# A nanobody against a Chloroflexales four-helix bundle protein

The starting design is a 118-residue nanobody modelled against a short helix–loop–helix stretch of a four-helix bundle protein from Chloroflexales. All structures and binding effects described here come from computation, not experiment.

Target: MTPFEQQLMERLEDYALRIIAVYNALPDYPASGHQVAQVLGKQLLRSGTSVGANYAEAIRSHSLADKAARQQICIKELEETAYWLRLLVKADLIAALRLESLLAETSELTAIFVASVCKLKNET

Starting nanobody: QVKLEESGGGLVQAGGSLRLSCAASGRTSSLYDMGWFRQTPGKERELVAAIGRTGISIHYADSVKGRFTISRDNAKSTVYLQMNSLKPEDTAVYYCAAYDYLTGKIYWGPGTQVTVSS

The predicted pose of the binder on its target:
Amino acid sequence: MTPFEQQLMERLEDYALRIIAVYNALPDYPASGHQVAQVLGKQLLRSGTSVGANYAEAIRSHSLADKAARQQICIKELEETAYWLRLLVKADLIAALRLESLLAETSELTAIFVASVCKLKNET
Amino acid sequence: QVKLEESGGGLVQAGGSLRLSCAASGRTSSLYDMGWFRQTPGKERELVAAIGRTGISIHYADSVKGRFTISRDNAKSTVYLQMNSLKPEDTAVYYCAAYDYLTGKIYWGPGTQVTVSS
């Protein structure tokens, strides 16, 4: 594993922990918004934590095509995660200013994977 | 398009209290998620507290939990930060922020100085 891959893997683990922190901050006792927060929160947790899991598979791949395919999945999970975060804000289930840095990180990680996939496709 | 103006800053002894106010004009504060940031010289702004449009979603930095309370009065287009048990480490310029979740744009006030003497 290269230093870049190790640093990115650590960054994705930190990202997953930040997603978990958002999930734990959502309303967890019954008001009418509680059920919505639970449903949206589960979707957020799955997609946000799957980014690092898919990257771990990508760095173990022996095929440039499989590396690119796995990192395309990372992009899809990041785009889905951004959607759930925005929806939670729009539904007033979490304060937007708490999420500002996480939304920025989501966008930055997406750009990293887009560039990586583009590079891998040019190498095949 | 929204204009924010903070008030209530000043000099206070450690253990004391201050209440900051942020008045919104041009557009009602109810259109925005609101918050307070602070900055000391040579450091980046840090989030202190955030409150959602309806007042239900609230967040505090760990360093201020239990001492600071954010609230909003949408009828007055005003957001408050009640600061109790102040410490010298709370000395900073405090900025009000408004987040437009439709555009992603953040609007800032000019800031108000809070100085806590030991």

Numbering runs sequentially along each chain. The binder's CDR2 follows the target's D92–A95 loop: R53 hydrogen-bonds to the backbone of target K90, T54 to D92, and S57 to the loop's backbone, while H59 rests on target R98. Binder F37, L47, A97 and Y99 gather around target L97. In CDR3, Y101 lies against target V89 and K90, and I106 against E100. CDR1's D33 bonds to the backbone of target A96, close to the like charge of D92.

## CDR2 and the target's loop

If S57G is introduced, binding is predicted to weaken sharply. The serine bonds to the backbone of target D92 and I94 and packs on I94 and A95; with glycine, no reliable pose emerges. Losing the side chain probably removes packing and loosens CDR2.

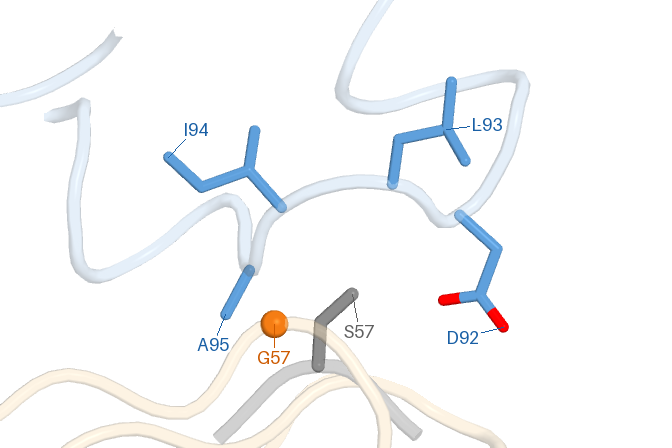
S57G near target D92–A95, with the old side chain gray, the new one orange and target residues blue. These views use one predicted model apiece and draw its polar contacts as dashes; the description keeps to bonds found in a majority of the models.

Following R53S/Y101H, the target is expected to be bound about as well as by the starting design. Serine gives up the arginine's bond to the target K90 backbone and only grazes D92, while histidine keeps target V89 but loses K90. The lost contacts do not explain the even result, and the pair is not kept.

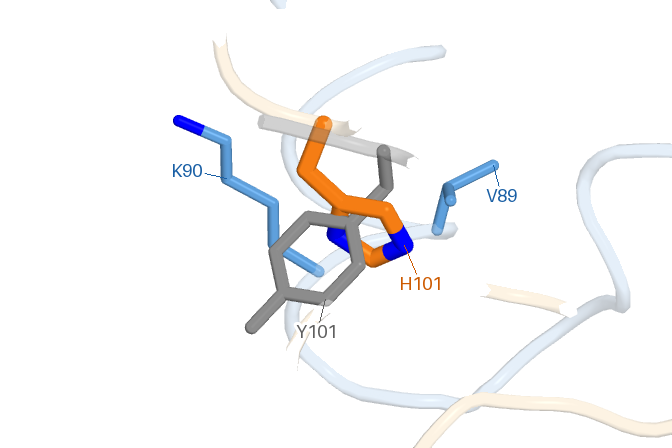
Y101H beside target V89 and K90.

When introduced together, S57D/L102K impair predicted binding. The serine's contacts give way to an uncertain pose; L102, in CDR3, had no steady contact to lose. Aspartate near the target's acidic D92 and nonpolar I94 is a plausible cause, although the lysine may contribute.

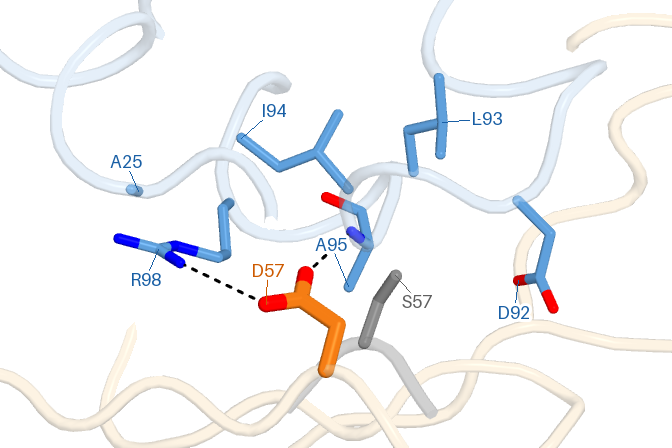
S57D beside target D92–A95 and R98.

T54S is classed as affinity-enhancing in the predictions and becomes the working design. Serine retains a hydrogen bond to target D92, and binder R53 now packs on that residue. However, the bond from position 54's backbone disappears, as do those from binder S57 to the target loop. Removing a methyl group may let CDR2 settle differently, but the contacts alone do not account for the gain.

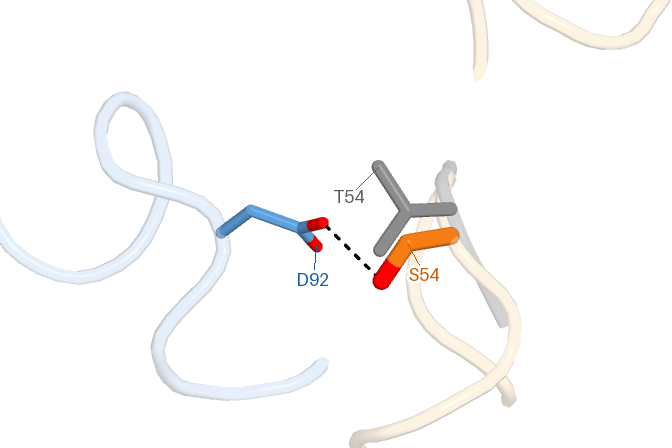
T54S beside target D92.

With I56R/S57V in place, computed binding is stronger than for the working design, and both changes are carried forward. Where isoleucine made no steady contact, R56 bonds to the backbone of target D92. V57 extends the serine's packing on target I94 and A95 to L93, and binder A97 picks up contact with target L97. Valine seems well matched to this nonpolar stretch, though neither change can be credited alone.

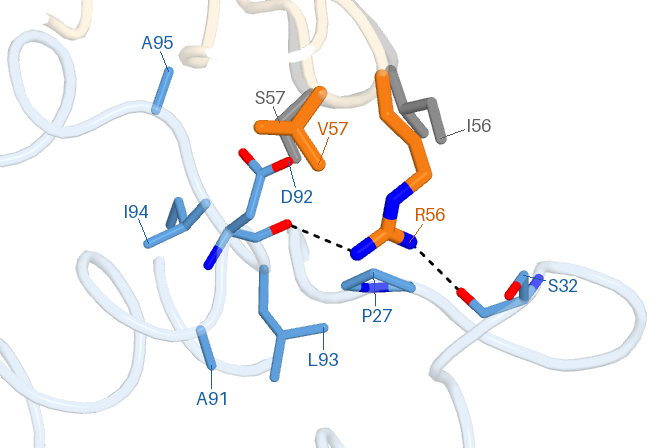
I56R/S57V beside target P27 and A91–A95.

## CDR2 and the flanking helices

The A50F/H59R variant is predicted to bind far worse than the working design. In CDR2, A50 packs on target L97 and H59 on R98, but the variant finds no dependable pose. Phenylalanine could crowd the leucine, and arginine would face another positive charge; either might be responsible.

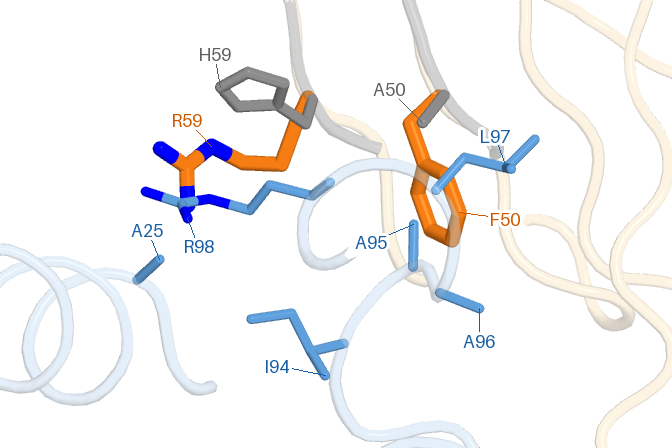
A50F/H59R laid onto the working design's pose, near target I94–R98.

If R53G/A97L is introduced, modelled binding falls steeply. R53 by now bonds to the backbone of target V89 and K90, and CDR3's A97 packs on target L97. With both replaced, the pose becomes uncertain. Glycine cannot make the arginine's side-chain bonds, and leucine may be too large for the alanine's place.

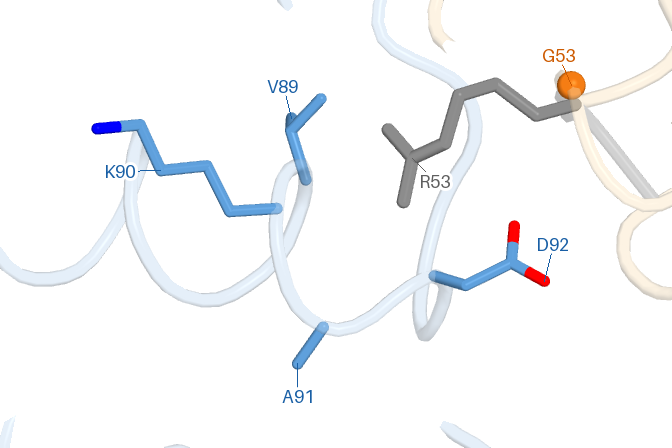
R53G beside target V89–D92.

Following R53K/R56Y, the target is expected to be bound less well than by the working design. Lysine keeps the bond to target K90 and packs on D92, but loses V89. Tyrosine exchanges R56's bond to the D92 backbone for bonding and packing with target Y29. The new contacts apparently do not make up for those of the arginines, whose branched tips are good donors to backbone carbonyls.

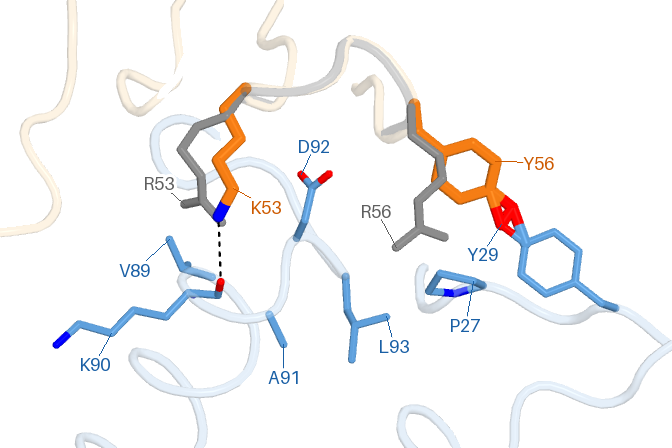
R53K/R56Y near target Y29 and V89–L93.

When introduced together, S54G/Y101K severely impair predicted binding. S54 bonds to target D92 and Y101 packs on K90; their replacements yield no reliable pose. Glycine removes a hydroxyl and adds flexibility, while lysine brings a positive charge toward the target's own lysine. The two effects cannot be separated.

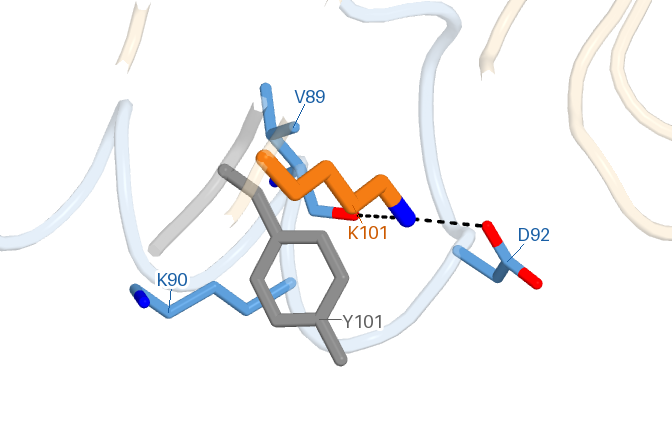
Y101K near target V89, K90 and D92.

G52M is computed to be strongly affinity-reducing. This CDR2 glycine just brushes target D92 and A95, and methionine leaves the complex without a settled pose. The glycine's value probably lies in letting the two loops approach closely.

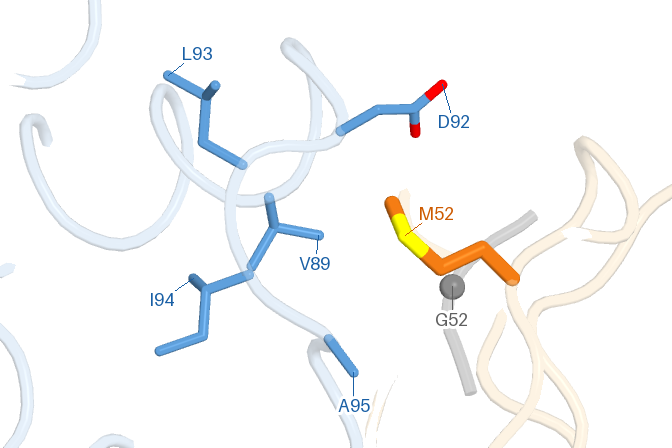
G52M beside target V89 and D92–A95.

With R53F in place, predicted binding is much weaker than for the working design. The arginine's bonds to the target V89 and K90 backbone give way to an uncertain pose. Since serine was tolerated alongside Y101H, the trouble may be a bulky nonpolar ring at a polar helix end, more than the loss of arginine itself.

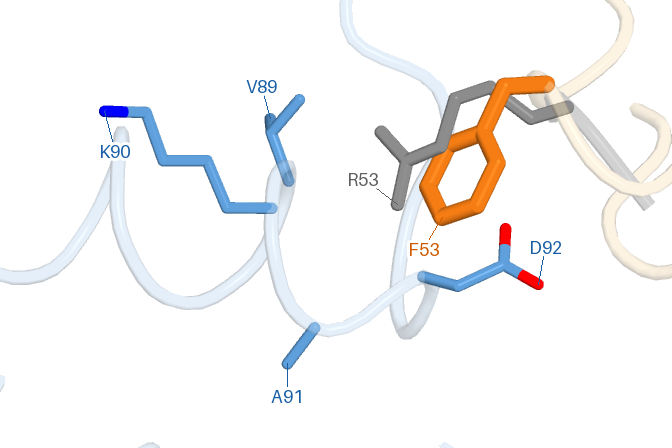
R53F beside target V89–D92.

## CDR3 and the nonpolar patch

The Y99F variant is expected to bind worse than the working design. Tyrosine packs on target V89, A96 and L97, whereas phenylalanine keeps only the latter two, and binder A97 also loses touch with target L97. Removing the hydroxyl may shift how the ring sits and disturb nearby packing.

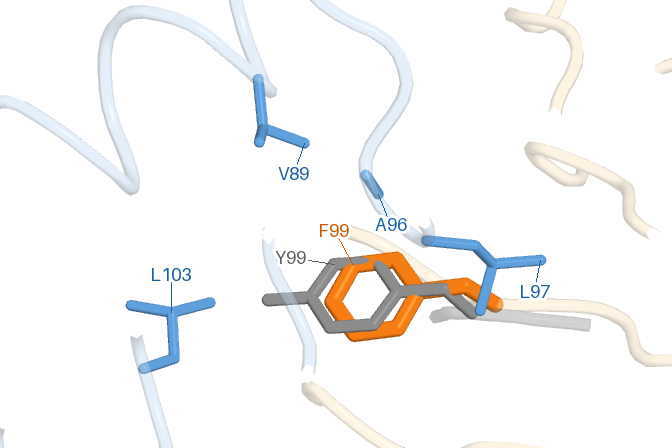
Y99F among target V89, A96, L97 and L103.

If Y99S/L102R is introduced, binding is predicted to improve, and this variant becomes the working design. Serine retains only the tyrosine's contact with target L97. R102 lightly touches target K90, where leucine had no steady partner, and binder R53 gains a salt bridge to target D92. A small residue at 99 may let the binder settle into that charge pairing, though the gain belongs to both changes together. In this setting, position 99 evidently needs no ring.

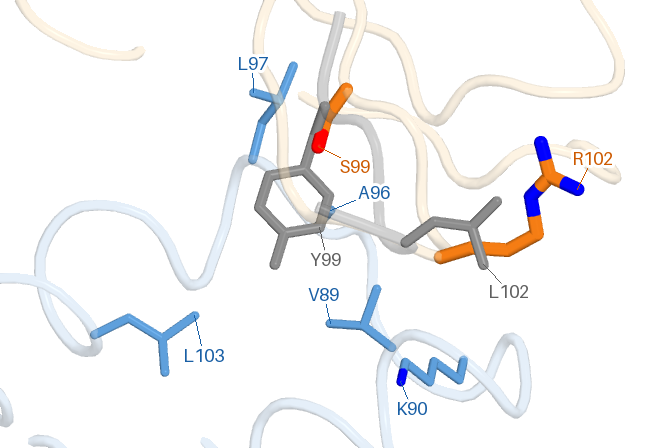
Y99S/L102R near target V89, K90, A96, L97 and L103.

## Around target L97 and D92

Following G35S/H59Y, the target is expected to be bound far less well than by the working design. CDR1's G35 grazes target L97, and H59 now both packs on and hydrogen-bonds to target R98. The variant has no dependable pose. Serine may intrude on the leucine's space, or tyrosine may overreach the histidine's site.

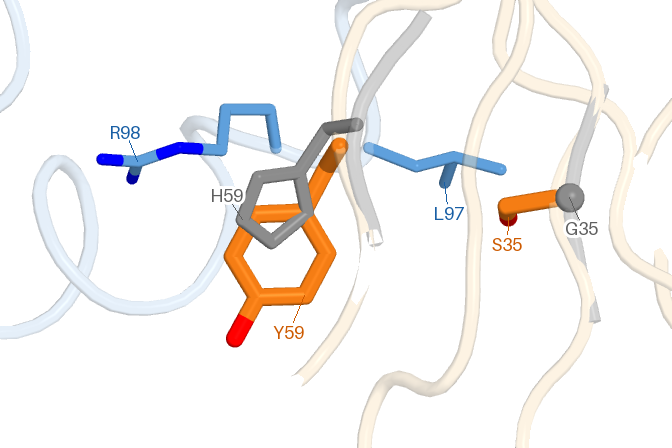
G35S/H59Y laid onto the working design's pose, beside target L97 and R98.

When introduced alone, A97M greatly impairs predicted binding. The binder's alanine packs on target L97, but methionine gives no reliable pose. Together with the earlier variant containing A97L, this suggests room for only a small side chain.

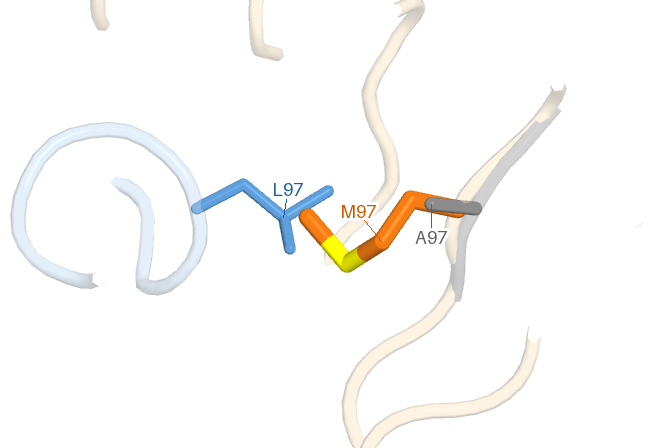
Binder A97M laid onto the working design's pose, beside target L97.

S54M is classed as about affinity-neutral in the predictions and is not kept. Methionine replaces the serine's hydrogen bond to target D92 with packing on the same residue. The hydroxyl therefore seems dispensable when another contact takes its place.

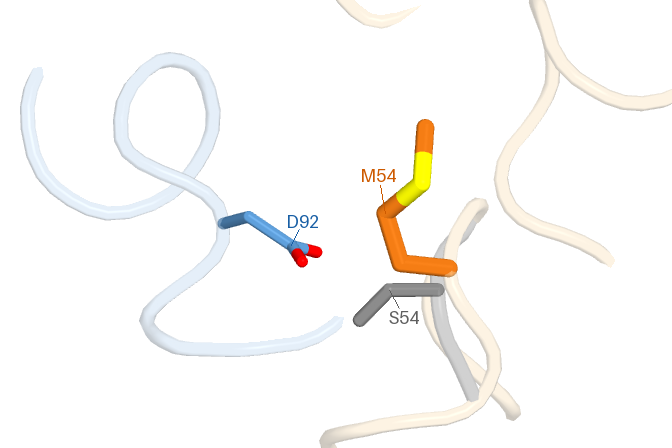
S54M beside target D92.

With G35L in place, computed binding is much weaker than for the working design. The glycine's glancing contact with target L97 gives way to an unsettled pose. As may also hold for G35S, a side chain here probably fills space that the target's leucine needs.

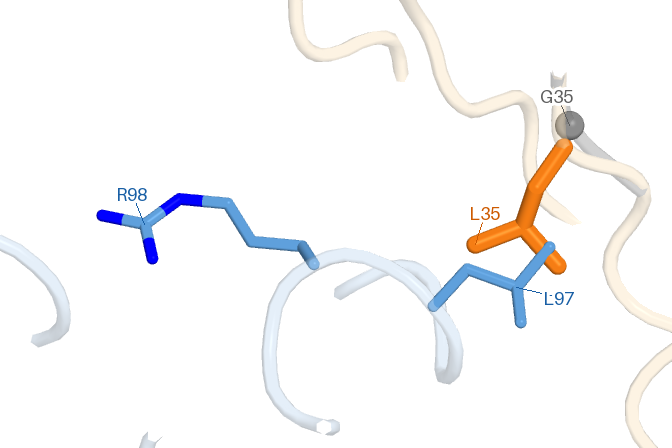
G35L laid onto the working design's pose, beside target L97 and R98.

The S29F/V57A variant is predicted to bind about as well as the working design and is not adopted. Position 29, in CDR1, makes no steady contact with either side chain. Alanine keeps the valine's packing on target I94 but loses L93 and A95. Given the earlier result with glycine, even a methyl group at 57 may be enough.

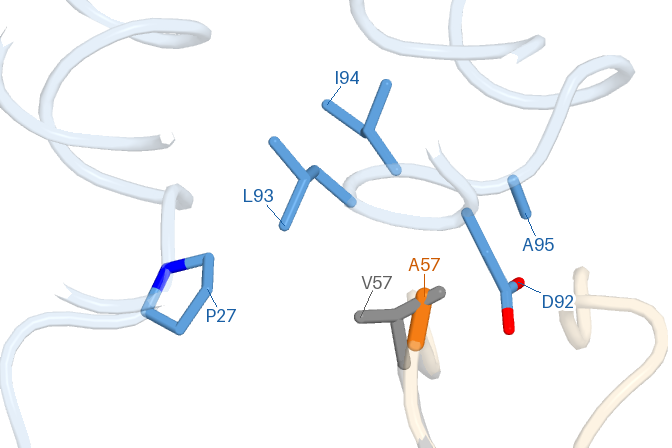
V57A near target P27 and D92–A95.

## What this target wants from a binder

The best design overall carries T54S/I56R/S57V/Y99S/L102R. It has a confidently modelled interface and is predicted to bind far better than the starting design.

Final nanobody: QVKLEESGGGLVQAGGSLRLSCAASGRTSSLYDMGWFRQTPGKERELVAAIGRSGRVIHYADSVKGRFTISRDNAKSTVYLQMNSLKPEDTAVYYCAASDYRTGKIYWGPGTQVTVSS

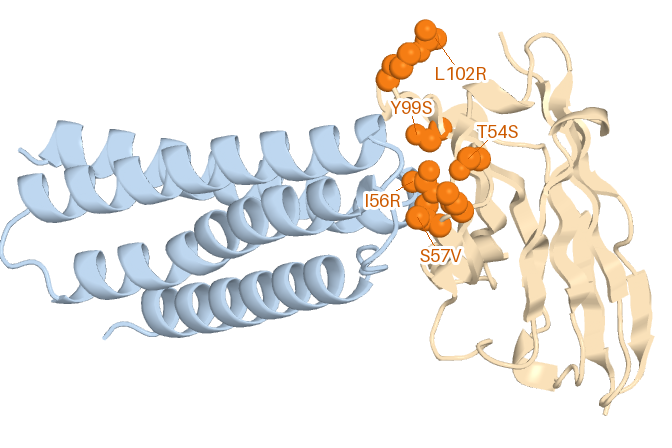
The final complex, with the target pale blue, the binder pale orange and side chains that differ from the start as orange spheres.

The predictions favor a snug cradle for target L97, built from binder F37, L47, A97, S99 and I106. Its inner positions should stay small, with glycine at 35 and alanine at 97, and probably at 50 too. Serine at 99 does well when paired with R102.

Along the target's loop, they favor glycine at binder position 52 and a small uncharged side chain at 57, such as valine against target L93–A95. Arginine at 53 reaches both the target's V89–K90 backbone and the charge of D92, although serine is tolerated there alongside H101. At 54, serine is preferred to threonine, and methionine does about as well. Arginine at 56 arrives with a predicted gain, but its bond is not among the final design's steady contacts. Binder H59 and Y101 cover target R98 and K90.

The clearest things to avoid, by these predictions, are bulk at binder positions 35, 52 and 97, phenylalanine at 53 or 99, and glycine at 57. Placing like charges opposite target K90, D92 or R98 also looks risky, though that evidence comes only from paired changes.